Editing a minibinder against a GGDEF domain-containing protein

The surface covered by the binder was a stretch of beta sheet, with its neighbouring loops and helices, on a GGDEF domain-containing protein from Okeania sp. SIO2C2. It offered an exposed strand edge and a patch of nonpolar side chains bordered by lysine and arginine. All structures and binding outcomes described here were predicted by computation, and none was measured in an experiment.

Target sequence: MNVFIQLGREKKPLSLIMCDIDFFKKYNDTYGHQQGDECLQQVAKAISKVVKLPTDLVARYGGEEFAIILSNTNLEGAIHLANIVQQQVYKLQIPHRNSPIYKQVSLSLGVSSIIPFPEATYQSLIAGADRALYQEKEKGRNQVIPYVGDIIMN

Starting minibinder, 87 residues: GYFFEGSDARILLRIIQAFASAKSEEDLNKAMSLMLEFYKAKPSGDEEAKEAFVETMKSLLEYLAEELGEEAVKYKLEEFEKFLKEQ

Predicted structure:
Amino acid sequence: MNVFIQLGREKKPLSLIMCDIDFFKKYNDTYGHQQGDECLQQVAKAISKVVKLPTDLVARYGGEEFAIILSNTNLEGAIHLANIVQQQVYKLQIPHRNSPIYKQVSLSLGVSSIIPFPEATYQSLIAGADRALYQEKEKGRNQVIPYVGDIIMN
Amino acid sequence: GYFFEGSDARILLRIIQAFASAKSEEDLNKAMSLMLEFYKAKPSGDEEAKEAFVETMKSLLEYLAEELGEEAVKYKLEEFEKFLKEQ
């Protein structure tokens, strides 16, 4: 009774974007830790500029690791936001002369969403975003990878 | 959106992971305890942070209704709402 559940209660999707600054250890080795801290501040500002809704959360939970928690946002909306975040960081034009992939600072982003269906297999929000981020690094970084998982419950 | 750093950011992600990984009422109770302790620890006067946190946690709890049964989640949502009113 998929349609009945959707009609009886509006489902509120939750999305997570996990992102990492590409080759940030090498950035610090190249430019020093003070310059690295300035880079982190610029990236954090760029993310905050995109994530404007009061109900959305931005967290820097590691040295160069950021998370964006999006309430009432499905996977397509989260991918759109992740792409905007990536472009805002690209527009900062922060040099990274020793990056293997670009001559400026770039982000890798993994996106996951919890889409509540009655028959859906549970999908860990964080594990999905983390797996997508891992796949992005395998594919050469500087990308947005959505985790779709095995949510095939029609 | 509201920005968390350092230990607050790590605790926030632990709370979200605890809820997202919950597969039983016992798991949900542990996640609730962690969430309530984090909320109590926030300084008064940071109401924007509290509101953003509350909305995200409500969304996560509503998601879990499909995994843990609506009655269990309704009770936890009611506990959370009551806790917020008592603050």
């Amino acid at each position: 009774m998929n349609v009945f559940i959707q009609l009886g209660r509006e489902k509120k999707p939750l999305s997570l974007i996990m992102c990492d600054i590409d080759f940030f250890k090498k950035y610090n080795d190249t430019y020093g830790h003070q310059q690295g801290d300035e880079c982190l501040q610029q990236v954090a500002k760029a993310i905050s500029k995109v994530v404007k809704l009061p109900t959305d959360l931005v967290a820097r939970y590691g040295g160069e690791e950021f998370a964006i928690i999006l309430s009432n946002t499905n996977l397509e909306g989260a991918i759109h936001l992740a792409n905007i975040v990536q472009q805002q960081v690209y527009k900062l034009q922060i040099p990274h002369r020793n990056s293997p992939i670009y001559k400026q600072v770039s982000l890798s982003l993994g996106v996951s969403s919890i889409i509540p269906f009655p028959e859906a297999t549970y999908q860990s929000l964080i594990a999905g975003a983390d797996r997508a981020l891992y796949q992005e690094k395998e594919k050469g970084r500087n990308q947005v990878i959505p985790y779709v998982g095995d949510i095939i419950m029609n | 959106g509201y920005f968390f750093e350092g230990s607050d950011a790590r605790i926030l992600l632990r709370i979200i992971q605890a809820f997202a990984s919950a597969k039983s009422e016992e798991d949900l109770n542990k996640a609730m305890s962690l969430m309530l302790e984090f909320y109590k620890a926030k300084p008064s006067g940071d109401e924007e942070a509290k509101e953003a946190f509350v909305e995200t946690m409500k969304s996560l709890l509503e998601y879990l209704a499909e995994e843990l049964g609506e009655e269990a989640v309704k009770y936890k949502l009611e506990e959370f709402e009551k806790f917020l009113k008592e603050q």

The binder's opening strand paired with the target's backbone from D56 to R60. Its first helix lay across target A59, Y61 and I69, and its third helix ran past target T55, L14 and K12. Each variant was made from the best design so far, called the parent, and compared with it.

The first edit, S to I at position 59, produced tighter predicted binding. Serine, in the third helix, had only grazed target S71 and N72, whereas isoleucine rested against target K12, L14 and S71. The larger nonpolar side chain probably filled space beside the leucine and the hydrocarbon stem of the lysine. Nearby contacts shifted too, with binder E55 gaining a salt bridge to target K12. The edit was kept.

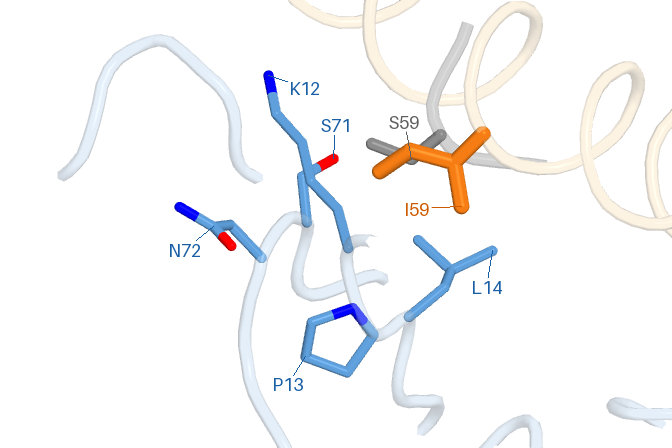
S to I at position 59, with the old side chain in gray, the new one in orange, and target K12, P13, L14, S71 and N72 in blue. Dashes in these pictures mark polar contacts in a single prediction; the text counts only contacts that most of the models share.

For E to R at position 55, the prediction was a loss in affinity. Both side chains touched target T55 from the third helix, but only glutamate formed the salt bridge with target K12. Putting a positive charge beside that lysine presumably turned attraction into repulsion. The parent was retained.

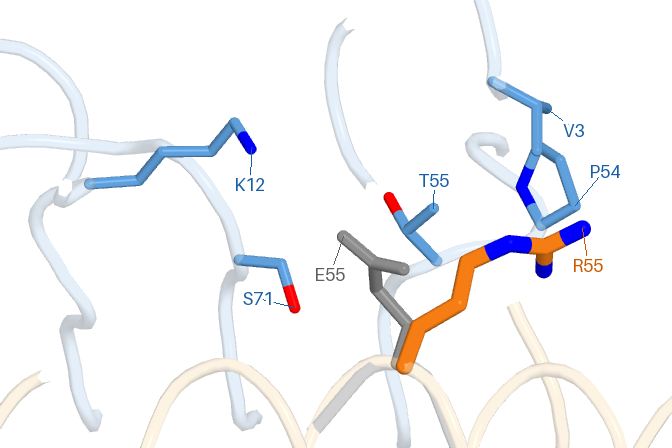
E to R at position 55, with target V3, K12, P54, T55 and S71.

With F to M at position 3 and E to D at position 66, the modelled grip on the target was tighter than before. In the strand, methionine kept phenylalanine's contacts with target A44, V58 and F66 and also reached I47, perhaps because a flexible chain fitted the hollow better. In the third helix, aspartate preserved the salt bridge to target K11 but gave up contact with F117. Binder G1 and Y2 lost some backbone hydrogen bonds. Both edits were carried forward, their separate contributions unknown.

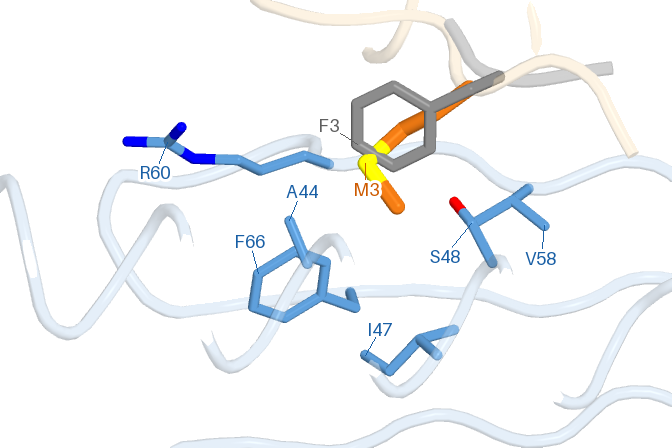
F to M at position 3, with target A44, I47, S48, V58, R60 and F66.

Predicted affinity improved after E to R at position 67. Glutamate, late in the third helix, had scarcely reached target Y122, while arginine lay against it. Arginine's length and flat, positively charged tip suit an aromatic ring, which may explain the gain. This variant became the parent.

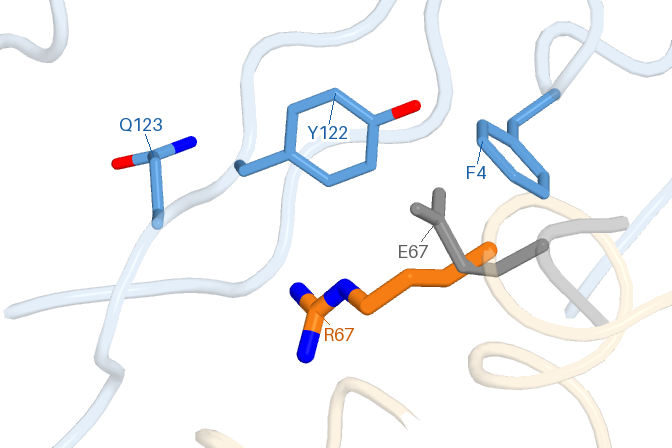
E to R at position 67, with target F4, Y122 and Q123.

The variant with A to P at position 65 and L to F at position 68 was predicted to be a far worse binder than the parent. Neither position held a lasting contact with the target before or after, yet binder M3, T56 and I59 lost contacts with target F66, S71 and L14, respectively. Proline may have distorted the third helix, although an effect of the bulkier phenylalanine could not be excluded. Both edits were dropped.

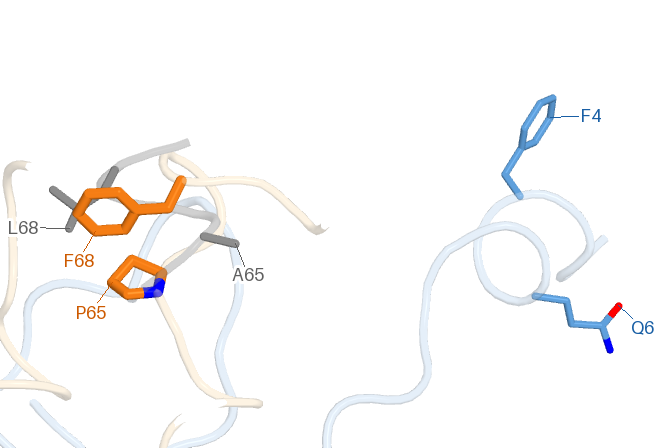
A to P at position 65 and L to F at position 68, with target F4 and Q6.

Changing I to L at position 16 left computed binding essentially unaltered. Isoleucine in the first helix had touched target I69 and I126. Leucine touched only I69, which binder L12 now also reached. The two isomers apparently offered comparable nonpolar packing, and the parent kept its isoleucine.

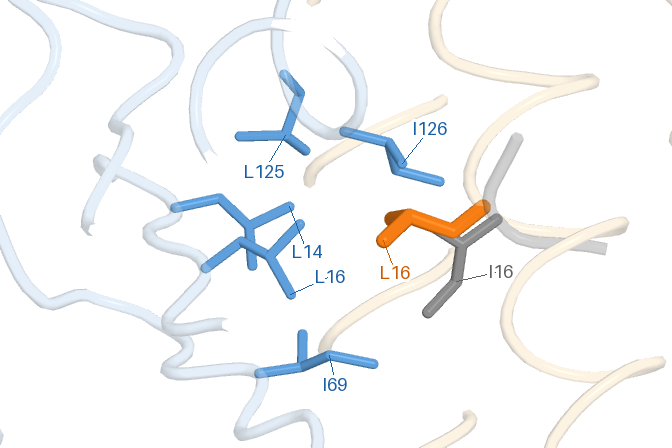
I to L at position 16, with target L14, L16, I69, L125 and I126.

For V to I at position 73, the prediction was no real difference in affinity. Neither residue engaged the target from this site in the fourth helix, so one extra carbon presumably had little to act on. The edit was not adopted.

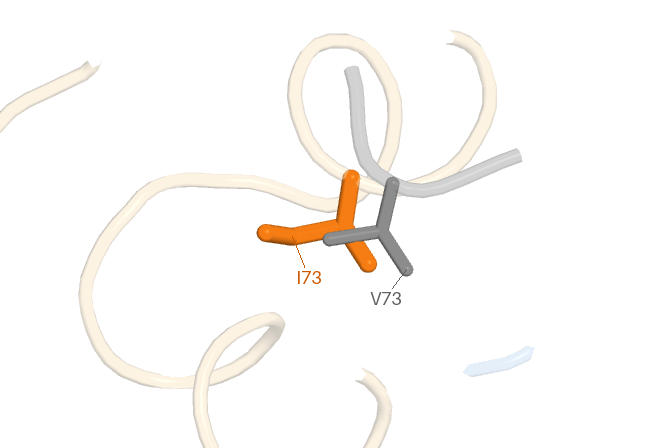
V to I at position 73, with no target residue near enough to be drawn.

With L to Y at position 13 and E to Y at position 55, the predicted grip was far looser than before. Leucine in the first helix had met target Y61, A67 and I126; tyrosine kept Y61 but exchanged the others for M18. At position 55, glutamate only brushed target K12 and S71 in this parent, and tyrosine leaned on T55 and S71. Binder G6 lost a backbone hydrogen bond to target R60, and binder I59 lost contact with target K12. Either ring might have wedged the surfaces apart, and neither was kept.

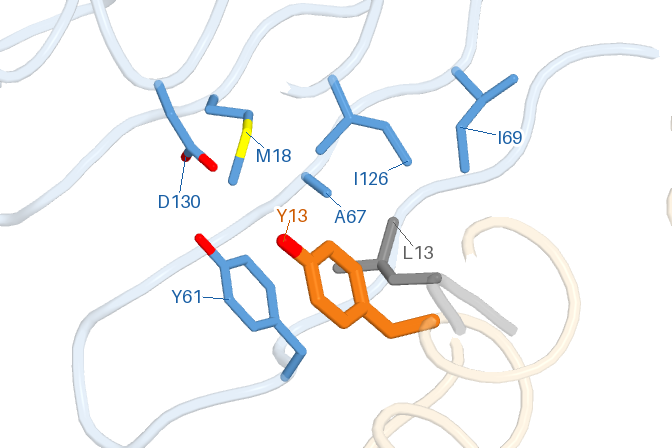
L to Y at position 13, with target M18, Y61, A67, I69, I126 and D130.

Computed affinity fell after R to Q at position 67. The shorter, neutral glutamine lost arginine's contact with target Y122, and new contacts from binder E51 and A52 to the target's P54 and T55 loop evidently did not compensate. Arginine had now outperformed both glutamate and glutamine, supporting the inference that reaching the tyrosine mattered. It stayed.

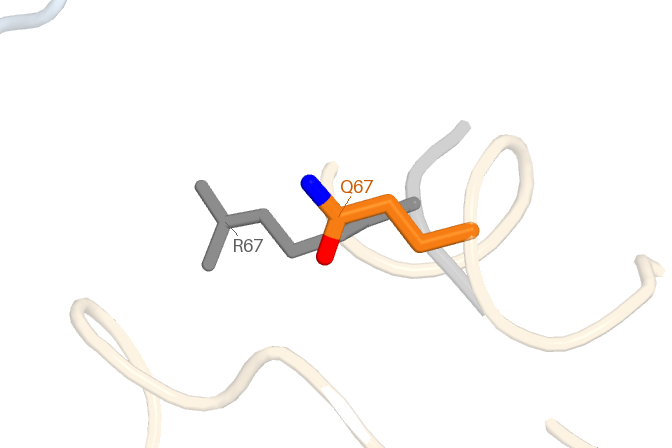
R to Q at position 67, with the old binder laid onto the new pose and no target residue near enough to be drawn.

The variant with E to L at position 5 and A to M at position 9 was modelled as a far worse binder than the parent. Glutamate in the strand had formed a salt bridge with target R60, and alanine in the first helix had sat snugly against target A59, R60 and Y61. The variant could not be placed reliably, so its contacts were unknown. Loss of the charge pair, crowding by methionine, or both could have been responsible. The parent stood.

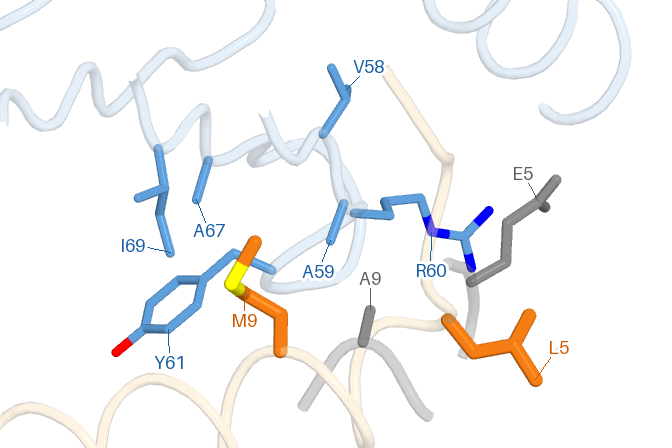
E to L at position 5 and A to M at position 9, with target V58, A59, R60, Y61, A67 and I69.

Together, R to I at position 10 and L to K at position 68 produced much weaker predicted binding. Arginine in the first helix had lain against target Y61, while leucine had no persistent target contact, and the variant's position on the target was uncertain. Isoleucine may have forfeited the contact with the ring, or lysine may have disturbed the binder's own packing. Both edits were discarded.

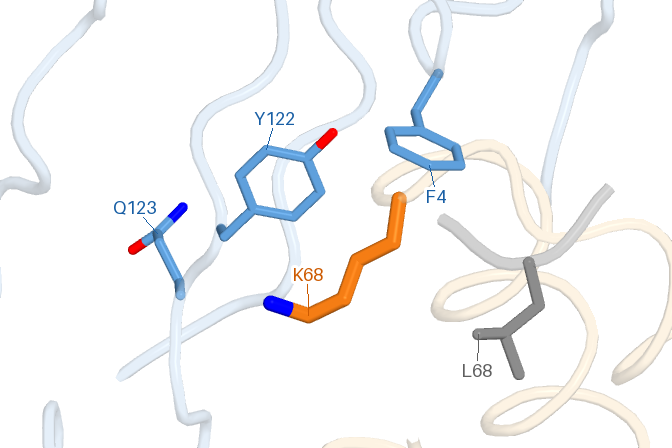
L to K at position 68, with the variant laid onto the parent's pose beside target F4, Y122 and Q123.

For F to Y at position 4 with A to I at position 49, the prediction was a large loss in affinity. Tyrosine preserved the strand's backbone hydrogen bonds to target V58 and R60 and its contact with L57, and added A59. Isoleucine in the third helix lost alanine's faint touch on target L57, and binder T56 lost its hydrogen bond to target S71. These modest changes did not explain so large a loss. Neither edit was retained.

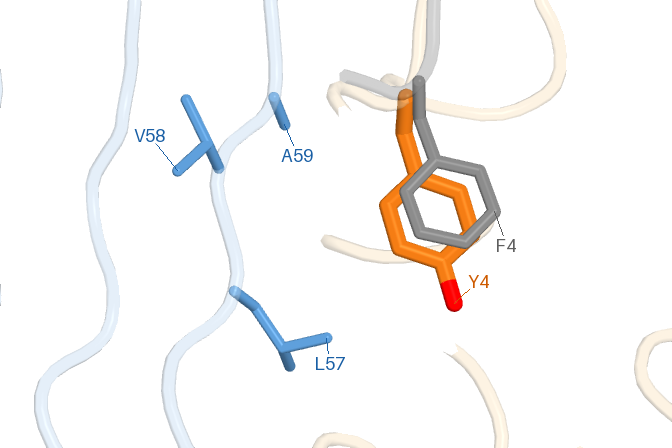
F to Y at position 4, with target L57, V58 and A59.

With F to W at position 53 and Y to W at position 63, both in the third helix, the computed grip was looser than before. Position 53 lost a marginal contact with target L57. Position 63 kept its hydrogen bond to the backbone of target K12 and its contacts with I114 and P116, trading K11 for L14. Binder I16 parted from target I126. One or both larger rings may have been hard to accommodate, and the parent was kept.

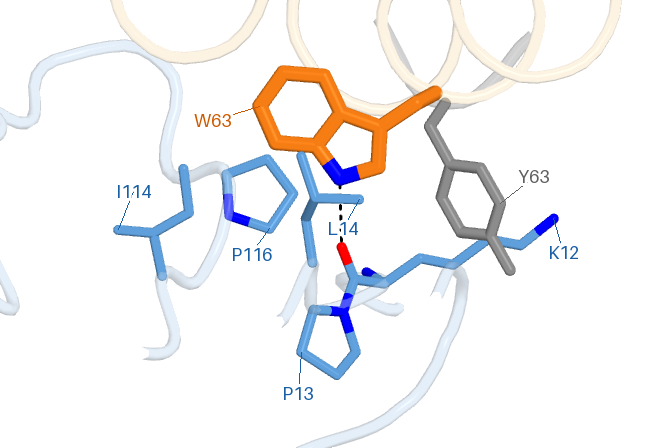
Y to W at position 63, with the old binder laid onto the new pose beside target K12, P13, L14, I114 and P116.

Predicted affinity dropped sharply after L to P at position 60. Leucine had rested on target L14, whereas the proline variant had no dependable placement on the target. Proline lacks the backbone NH needed for helical hydrogen bonding, so it probably disrupted the middle of the third helix as well as removing a nonpolar contact. The edit was rejected.

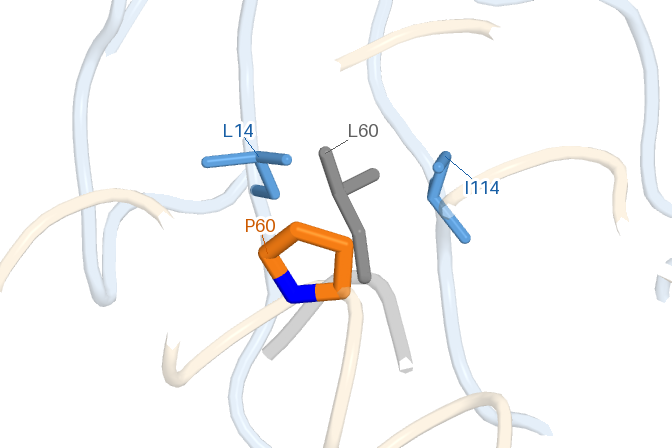
L to P at position 60, with target L14 and I114.

The variant with L to M at position 13 and Y to N at position 63 was predicted to be a better binder than the parent. Methionine kept target Y61 and A67, released I126, and reached L16 and A59. Asparagine retained the hydrogen bond to the backbone of target K12 and the contact with I114, but lost K11 and P116. Binder L60 also lost contact with target L14. Methionine may have fitted the sheet more closely, and a ring at position 63 appeared dispensable, but neither edit could be credited alone. Both were carried forward.

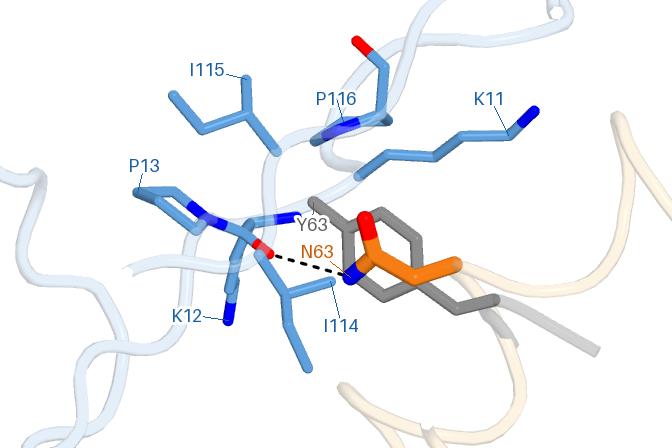
Y to N at position 63, with target K11, K12, P13, I114, I115 and P116.

Combining F to M at position 4 with R to Y at position 14 produced weaker modelled binding. Methionine maintained the backbone pairing with target V58 and R60 but lost phenylalanine's contact with L57, which binder Y2 now touched. Position 14, in the first helix, engaged the target in neither form. Loss of the ring against L57 was a plausible cause, though it was not isolated. The parent remained.

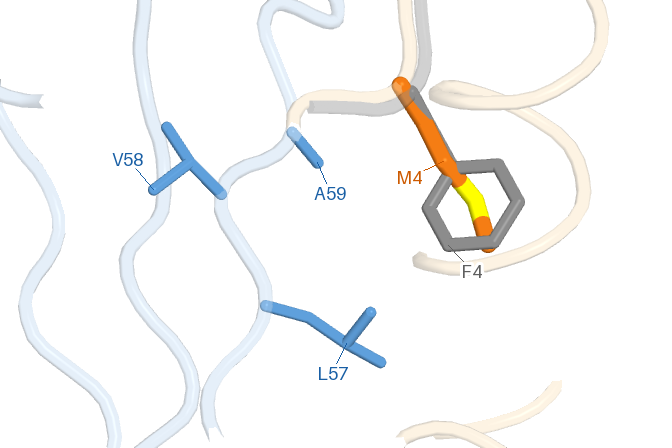
F to M at position 4, with target L57, V58 and A59.

For F to K at position 4 with A to S at position 20, the prediction was a large loss in affinity. Lysine kept the backbone pairing but touched target A59 instead of L57. Serine in the first helix met target S124 and L125, where the parent's alanine had no stable contact. A charge beside this nonpolar patch may have been costly, although serine could also have contributed. Neither edit was kept.

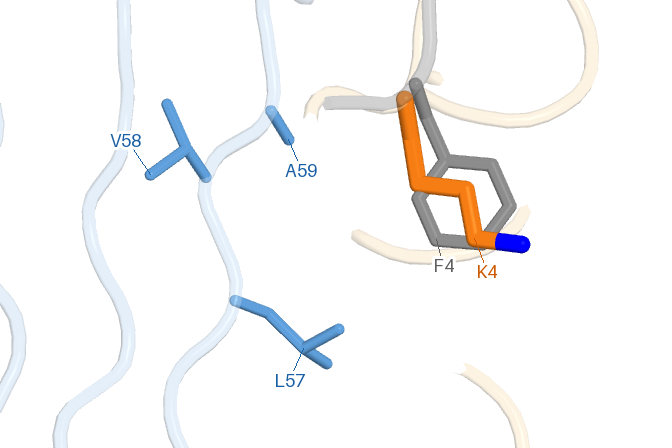
F to K at position 4, with target L57, V58 and A59.

The best design overall carried F to M at position 3, L to M at position 13, S to I at position 59, Y to N at position 63, E to D at position 66 and E to R at position 67. It was predicted to bind far better than the starting design, with a confidently modelled interface.

Final sequence: GYMFEGSDARILMRIIQAFASAKSEEDLNKAMSLMLEFYKAKPSGDEEAKEAFVETMKILLENLADRLGEEAVKYKLEEFEKFLKEQ

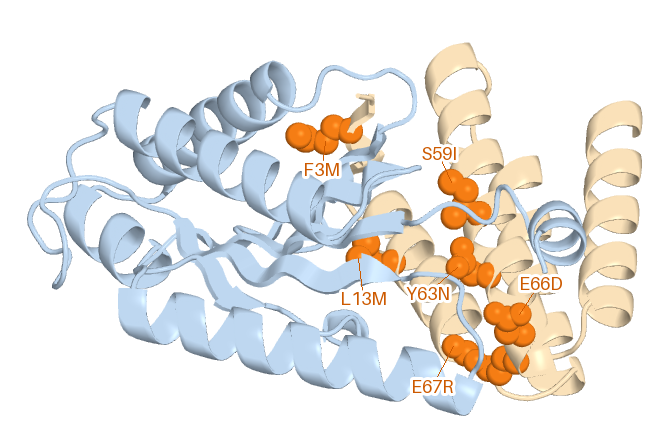
The whole final complex, with the target in pale blue, the binder in pale orange, and side chains that differ from the start as orange spheres.

The predictions favored a binder whose opening strand paired with target V58 and R60, with methionine at position 3, phenylalanine at position 4 against target L57, and glutamate at position 5 facing target R60. In the first helix, the favored design had a small residue at position 9, arginine at 10 and flexible methionine at 13 around target Y61, while either isoleucine or leucine at 16 covered target I69. In the third helix, it had hydrogen bonds from T56 and N63 to target S71 and K12, and an acid at position 66 for target K11.

The clearest preferences, because single edits isolated them, were an acid at position 55 near target K12, a nonpolar side chain at 59 beside target L14, and arginine at 67 against target Y122. The predictions disfavored proline within the third helix and charge reversal at position 55. On the less certain evidence of paired edits, they also argued against replacing binder F4, E5 or R10, enlarging binder A9, or introducing bigger rings at positions 13, 53, 55 and 63.